# Nanobody design against a Rhizoctonia solani DRBM domain-containing protein

The target, the DRBM domain-containing protein of Rhizoctonia solani: MAGAYQFQSPTQYLTYHAQLQEWADRNHVLLEWQLLQTEYVNGVSVHSVCPSIAGNRVTWAVGRGRQMKHAKDASAEVLINTPGALSQALNGRG

The starting nanobody, numbered sequentially along its chain: QVQLVETGGGLVQAGGSLRLSCVASGGTSSIFLTGWFRQAPGKERDFVAGILISEGETYYQDSVKGRFTISRDNAKNTVYLQMNSLKPEDTAVYYCKAFYISYSSGGYNASVWGRGTLVTVSS

Here is the predicted structure of the unmutated complex.
């Protein structure tokens, strides 16, 4: 059934990123990540990413983190906390 | 560091209206998304509405679409939720949440909740 997935509070085994991927799989939607930038702040890398959902880049849902996995997780949190945006992405409006 | 304060809650009869305010302070220029959420007794905190601070694009939960309007006044660092045609089912504590970039943490994502404001809708 398209669109069905219940997001829940994350755990060490079920991150926001993992939940968003499961949502995408259940909806048969291609979820990709675009690396926007890598910066060095006080000698530590900061990666900035945004998602592409069904080929539509969602540039405002930026996630920043020291590792790619943290950056993706931060971005996924923004999207999951904006459910109307996910519904719009399924309808192709982005 | 960003802090949020909600105001405008209260008791109102069904069919009435209320306007909630979410005032942000500290580092507010880095806020890119603010949303309203609500929590009824015994239930999880649910999304109500969201607004992109710079772009102004809005998002709504289906059950409030057409009745509630989210808006912003960037000069006052304030996001509003205009709630019309209120129903007893809208009774909840309403929270605002802001997503921002924390430059003190090295430029990573951060978020913050307000303390909440109670809305009671009587039949």
């Amino acid at each position: 059934m398209a669109g069905a997935y219940q997001f829940q509070s994350p755990t060490q085994y079920l991150t926001y990123h993992a939940q968003l991927q499961e949502w995408a799989d259940r909806n048969h939607v291609l979820l990709e990540w675009q690396l926007l930038q890598t910066e060095y702040v006080n000698g530590v890398s900061v990666h900035s990413v945004c998602p592409s959902i069904a080929g539509n880049r969602v540039t405002w849902a930026v996630g920043r983190g020291r590792q790619m996995k943290h950056a993706k997780d931060a971005s996924a949190e923004v999207l999951i906390n904006t459910p109307g945006a996910l519904s719009q992405a399924l309808n192709g409006r982005g | 560091q960003v802090q949020l304060v909600e105001t405008g809650g209260g008791l109102v009869q069904a069919g009435g209206s209320l306007r909630l305010s979410c005032v942000a302070s500290g580092g507010t220029s880095s806020i890119f998304l603010t949303g309203w959420f609500r929590q009824a007794p015994g239930k999880e905190r649910d999304f109500v509405a969201g607004i992109l601070i710079s772009e102004g694009e809005t998002y709504y939960q289906d059950s409030v679409k057409g009745r509630f309007t989210i808006s912003r006044d960037n000069a006052k660092n304030t996001v509003y939720l205009q709630m019309n045609s209120l129903k007893p089912e809208d009774t909840a504590v309403y929270y605002c949440k802001a997503f921002y970039i924390s430059y003190s943490s090295g430029g990573y994502n951060a978020s913050v909740w307000g303390r909440g404001t109670l809305v009671t809708v009587s039949s």

All structures and changes in binding were computed, not measured.

## CDR3 and the target surface beside it

In design 1, under p.Phe99Tyr/p.Gly106Asp, the interface was predicted to become weaker. Binder Phe99 had rested against the target's helical residues Glu77 and Asn81, while Gly106 had grazed target Val41 and Val46. The variant could not be placed reliably on the target. Either the added hydroxyl or a charge near the valines may have been responsible. The starting design remained the parent.

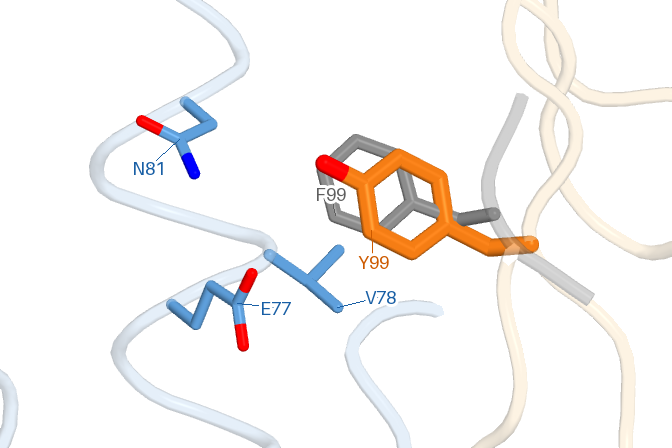
Close-up of p.Phe99Tyr with target Glu77, Val78 and Asn81, showing the old side chain in gray, the new one in orange and the target's residues in blue. Each close-up shows one of several predicted models, with close polar atoms joined by dashes; the text goes by what most predictions agree on, which may be fewer bonds.

Judged against the parent, p.Tyr108Phe in design 2 conferred improved predicted binding. Binder Tyr108 had lain against target Val46, Gly65 and Arg66. Phenylalanine kept those contacts and added target Arg64, and binder Leu33 and Phe47 both came to touch target Thr82. Without its hydroxyl, the ring perhaps settled better between the valine and the nonpolar stems of the arginines. This design became the parent.

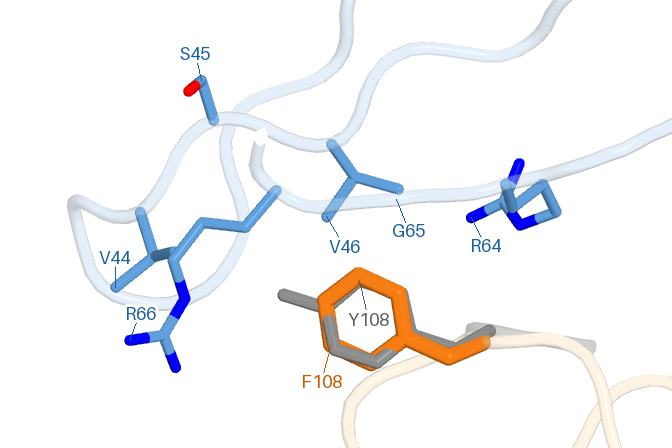
p.Tyr108Phe with target Val46, Arg64, Gly65 and Arg66.

When the binder took on p.Phe108Trp in design 3, its modelled engagement with the target was severely impaired. Phe108's fit against target Val46 and Arg64 to Arg66 gave way to an uncertain placement of the whole binder. Tryptophan is also aromatic, so its larger double ring was the likely problem. Phe108 stayed.

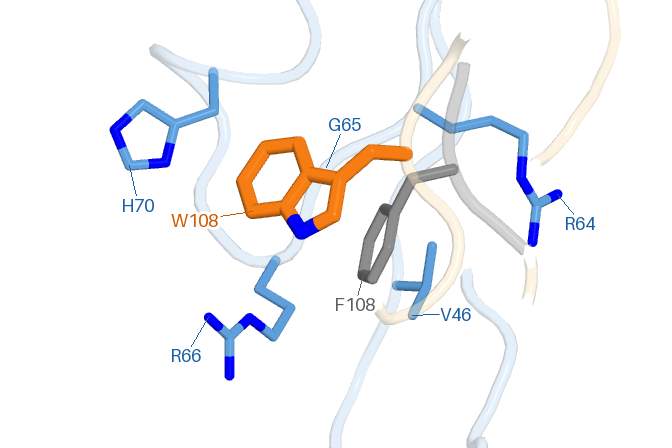
p.Phe108Trp with target Val46, Arg64, Arg66 and His70.

## CDR1 and its neighbouring loops

For design 4, the p.Phe32Met/p.Leu52Lys/p.Phe108Asn variant, predicted binding deteriorated sharply. In the parent, Phe32 of CDR1 touched target Val62 and Val78, and Leu52 of CDR2 leaned on target Trp60. The replacements removed two rings and put a charge at a hydrophobic contact. No credible complex emerged, and the blame could not be divided.

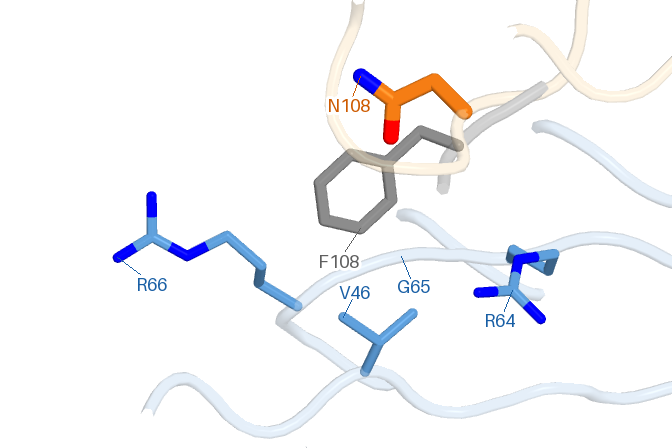
p.Phe108Asn with target Val46, Arg64, Gly65 and Arg66.

The reading for p.Phe32Tyr/p.Glu57Thr/p.Gly107Asp, design 5, was a large expected loss in affinity. Binder Glu57 had hydrogen-bonded to target Gln88, and the backbone of Gly107 to target Arg64. The variant had no dependable binding geometry. Glycine allows backbone angles that aspartate disfavors, and a hydroxyl at 32 might have sat poorly among the target's valines, but neither explanation was isolated.

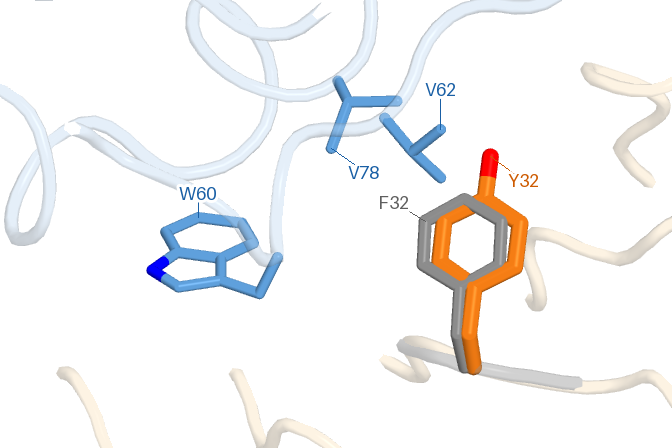
p.Phe32Tyr, laid onto the parent's pose, with target Trp60, Val62 and Val78.

Design 6 brought p.Phe32Leu/p.Ser111Asp, which hurt predicted binding badly. Leucine offered target Val62 and Val78 less surface than Phe32 had. Binder Ser111 had only brushed target Glu77, but aspartate there would bring like charges together. Either could explain why the binder found no clear position.

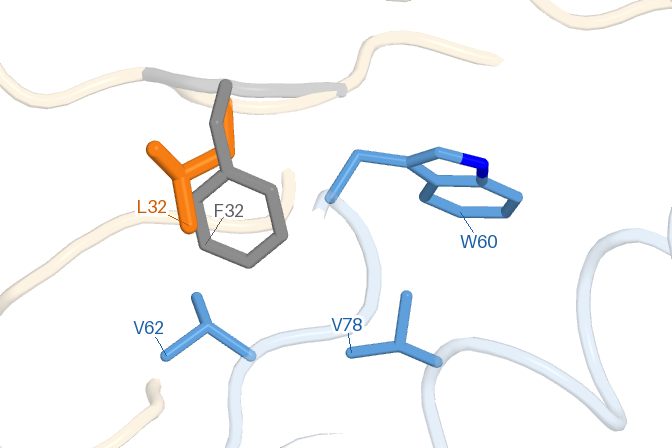
p.Phe32Leu, superimposed on the parent's pose, with target Trp60, Val62 and Val78.

In design 7, under p.Glu57Asp/p.Phe99Leu/p.Phe108Tyr, the computed interface became much weaker, with no trustworthy arrangement of the two chains. The replacements shortened the binder side chain that reached target Gln88, removed the ring lying on target Val78 and Asn81, and undid design 2. Each looked conservative, yet together they were costly.

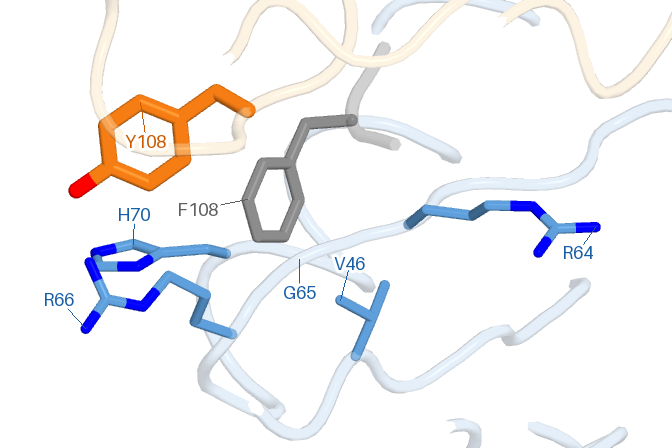
p.Phe108Tyr with target Val46, Arg64, Arg66 and His70.

Relative to the parent, p.Phe32Leu alone, in design 8, conferred greatly diminished predicted binding, and the complex was again unresolved. This replacement was therefore sufficient to account for design 6, leaving the effect of Asp111 unknown. Hydrophobicity alone seemed inadequate beside target Val62 and Val78, where phenylalanine's reach and flat shape probably mattered.

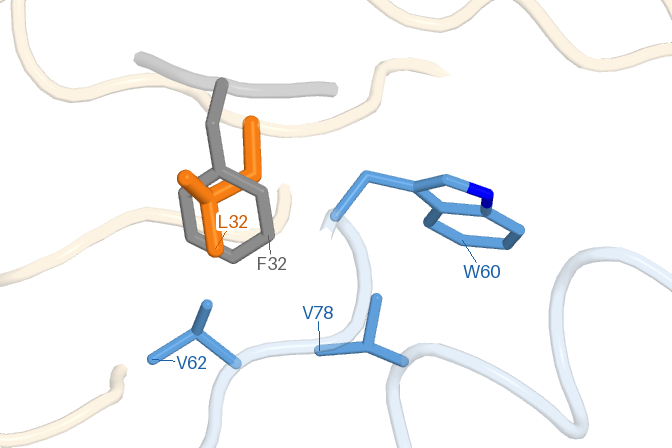
p.Phe32Leu with target Trp60, Val62 and Val78.

## Contacts across the three CDRs

When the binder took on p.Leu33Val/p.Ser54Pro/p.Phe108Tyr in design 9, its expected engagement was impaired. Binder residue 33 exchanged target Thr82 for Trp60, and residue 54 made no lasting contact before or after. Tyr108 hydrogen-bonded to target Arg66 but lost Val46 and Arg64, while binder Tyr59 lost target Gln88. The result agreed with design 2 in suggesting that nonpolar contact at 108 was worth more than a hydroxyl, although the other replacements may have contributed.

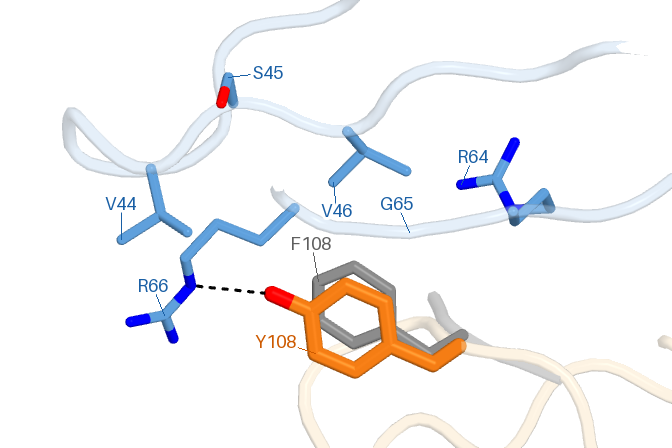
p.Phe108Tyr with target Val46, Arg64, Gly65 and Arg66.

For design 10, the p.Leu52Met/p.Tyr59Val/p.Ile101Glu variant, modelled binding deteriorated steeply. Binder Leu52 had touched target Trp60, and Ile101 had rested on target Arg64. Tyr59 had hydrogen-bonded to Trp60 and spanned target Trp60, Gly84, Ala85 and Gln88, a reach that valine could hardly match. Glutamate might have paired with Arg64, but no reliable complex supported that idea.

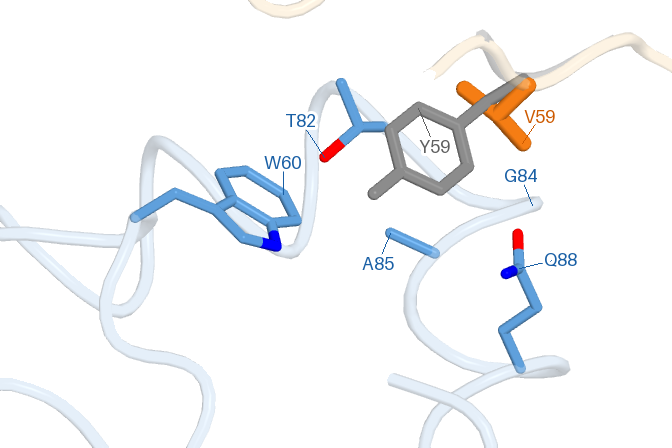
p.Tyr59Val, laid onto the parent's pose, with target Trp60, Gly84, Ala85 and Gln88.

The forecast for p.Leu33Val/p.Ile101Phe/p.Asn109Gly, design 11, was a heavy loss in affinity, and its placement was uncertain. Binder Asn109 had hydrogen-bonded to the backbone of target Val62 and Arg64 and touched Gly63 and Ala74. Glycine has no side chain to do this, making it a plausible cause. Extra bulk at 101 beside target Arg64, or the shorter residue 33, could also have mattered.

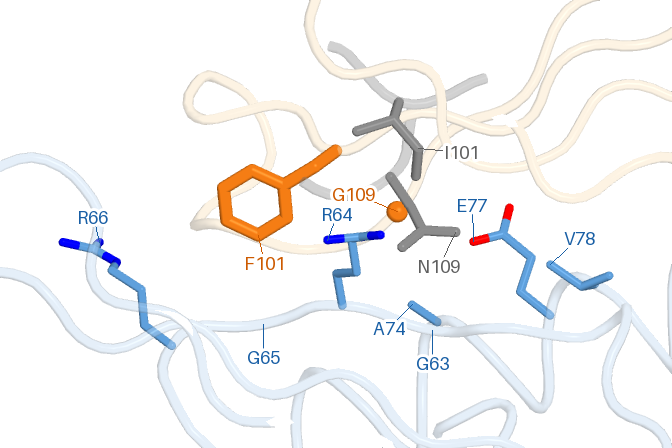
p.Asn109Gly/p.Ile101Phe with target Gly63, Arg64, Ala74 and Glu77.

Design 12 carried only p.Tyr59Leu, which greatly harmed predicted binding and left no convincing docked structure. Leucine could neither hydrogen-bond to target Trp60 nor lay a flat face over target Gly84 and Ala85. Such small residues leave a helix surface exposed, which probably suited the tyrosine ring.

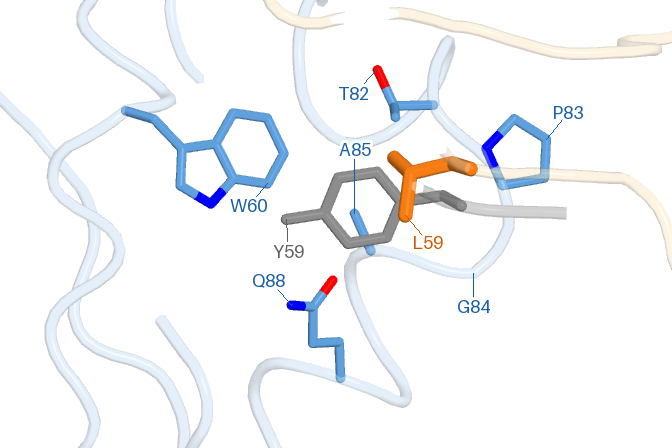
p.Tyr59Leu with target Trp60, Gly84, Ala85 and Gln88.

In design 13, under p.Phe99Trp, the interface was computed to become far weaker. Binder Phe99 had fitted against target Val78 and Asn81, whereas the tryptophan variant had no well-defined position. As at 108, there appeared to be too little room for a double ring.

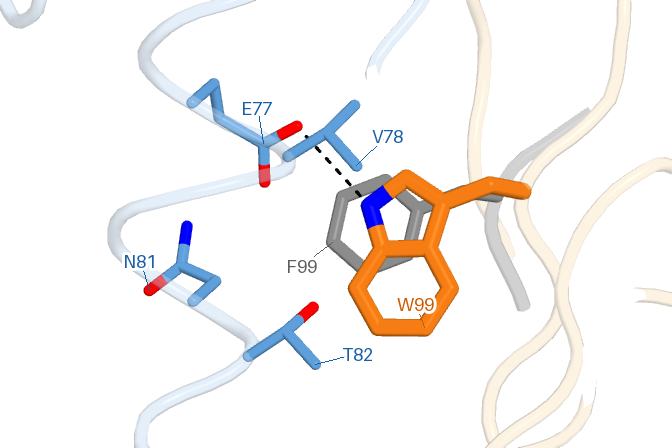
p.Phe99Trp with target Glu77, Val78, Asn81 and Thr82.

Compared with the parent, p.Glu55Gly/p.Phe108Glu in design 14 conferred much poorer predicted binding, without a credible complex. Binder Glu55 had only skimmed target Trp60, so losing the ring at 108 was the likelier cause. Although target Arg64 and Arg66 flanked that site, an opposite charge did not appear to substitute for nonpolar contact.

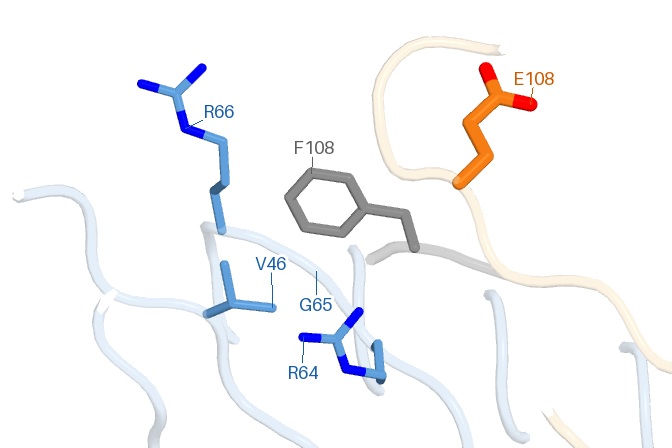
p.Phe108Glu with target Val46, Arg64, Gly65 and Arg66.

When the binder took on p.Tyr59Phe/p.Gly106Asn in design 15, its modelled engagement was strongly impaired and its orientation became unclear. Phenylalanine kept the ring at 59 but lacked the hydroxyl, the probable source of the hydrogen bond to target Trp60. Asparagine, however, may also have disturbed CDR3 where Gly106 passed target Val46, so the hydroxyl's value remained unproven. Design 2 was still the parent.

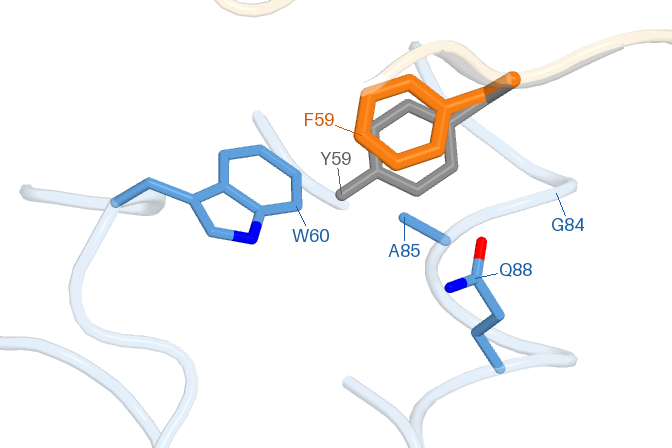
p.Tyr59Phe, superimposed on the parent's pose, with target Trp60, Gly84, Ala85 and Gln88.

## Around target Trp60 and the loop margins

For design 16, the p.Leu33Val/p.Leu52Pro variant, predicted binding improved greatly. Binder residue 33 moved from target Thr82 to Trp60, and Pro52 retained leucine's contact with that tryptophan. Proline rings often stack well on aromatic side chains and also stiffen the backbone, so the pair may have formed a snugger seat for Trp60. Val33 had appeared in two poorer designs and Pro52 was never tried alone, so the credit belonged to the combination. It became the parent.

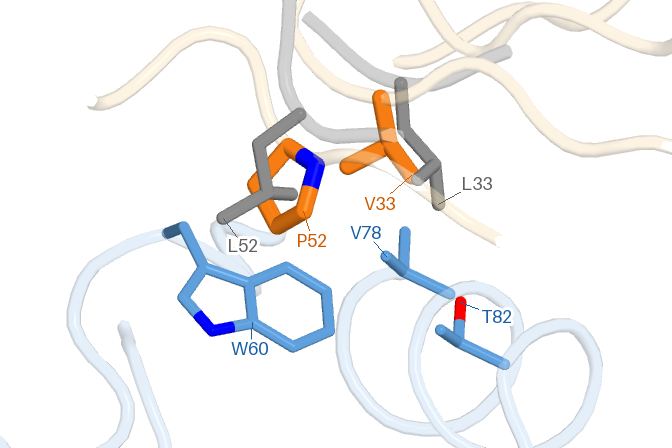
p.Leu33Val/p.Leu52Pro with target Trp60, Val78 and Thr82.

The assessment of p.Ser54Gln, design 17, was a large predicted loss in affinity. Binder Ser54 had lightly touched target Trp60, while glutamine made no persistent contact, and binder Glu57 regained a hydrogen bond to target Gln88. These small shifts did not explain so large a loss. Ser54 was retained.

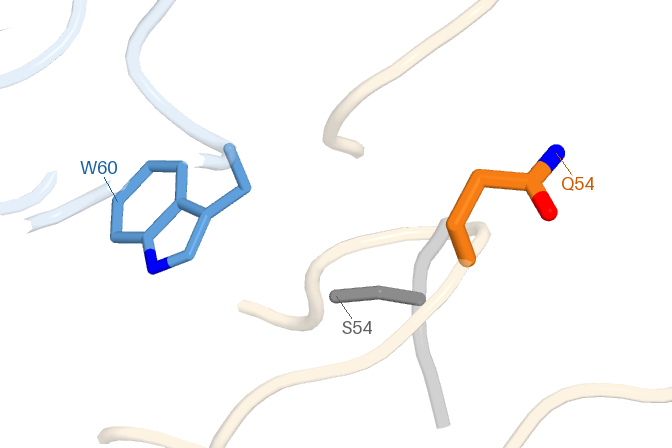
p.Ser54Gln with target Trp60.

Design 18 introduced p.Pro52Lys/p.Gly106Leu/p.Phe108Leu, which hurt expected binding severely. It put a flexible, charged residue beside target Trp60, added bulk where binder Gly106 had just cleared target Val41 and Val46, and removed the ring at 108. Any of these could have left the binder without a settled position.

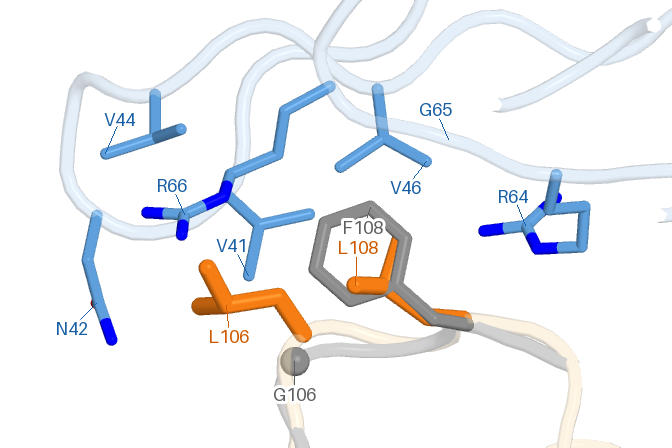
p.Phe108Leu/p.Gly106Leu with target Val41, Val46, Arg64 and Arg66.

In design 19, under p.Thr34Val/p.Glu57Thr/p.Ser105Arg, the interface was predicted to become stronger. None of these binder positions held a stable target contact before or after, although binder Glu55 now lay against target Trp60. The benefit may have been indirect, and it could not be assigned to one replacement. Thr57, also present in design 5, was evidently tolerable in this setting. All three were kept.

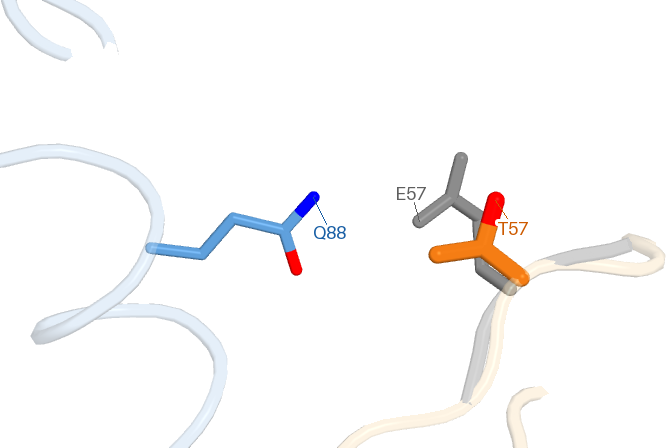
p.Glu57Thr with target Gln88.

## The interface as a whole

Design 19 was the best overall, with a confidently modelled interface and far better predicted binding than the start. It carried p.Leu33Val/p.Thr34Val/p.Leu52Pro/p.Glu57Thr/p.Ser105Arg/p.Tyr108Phe.

Its sequence: QVQLVETGGGLVQAGGSLRLSCVASGGTSSIFVVGWFRQAPGKERDFVAGIPISEGTTYYQDSVKGRFTISRDNAKNTVYLQMNSLKPEDTAVYYCKAFYISYSRGGFNASVWGRGTLVTVSS

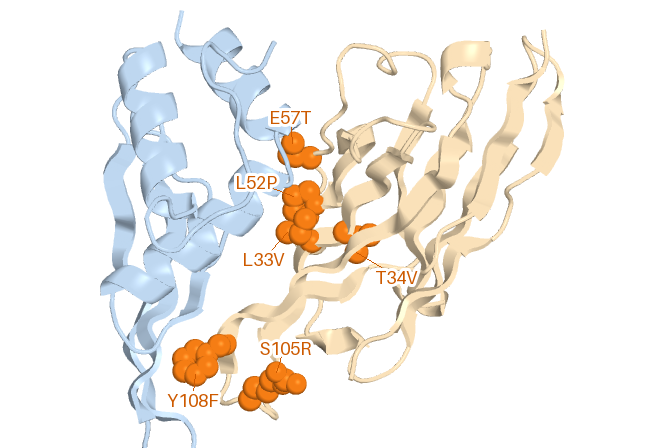
The whole final complex, with the target in pale blue, the binder in pale orange and the side chains that differ from the start as orange spheres.

Around target Trp60, the predictions favored compact nonpolar residues, binder Val33 and Pro52 together, alongside Tyr59, which hydrogen-bonded to Trp60 and covered target Thr82, Gly84, Ala85 and Gln88. Binder Glu55 also touched Trp60 and hydrogen-bonded to target Thr59.

Along the target's Glu77 to Pro83 stretch, they favored phenylalanine at binder positions 32 and 99. Framework Phe37 and Phe47 extended that surface, and binder Lys97 ended up hydrogen-bonded to target Asn81 in place of its initial salt bridge with Glu77.

At target Val46 and Val62 to Arg66, they favored phenylalanine at binder position 108, supported by Ile101 and by hydrogen bonds from Asn109 and the Gly107 backbone. Those supporting residues, like Gly106, were only replaced in combinations, so the case for keeping them was less direct.

The clearest things to avoid were tryptophan at binder 99 or 108, tyrosine at 108, leucine at 32 or 59, and glutamine at 54. Charges at the nonpolar contacts also appeared only in poorer designs. Overall, the predictions favored closely sized rings and preserved hydrogen bonds to the target's backbone over added bulk.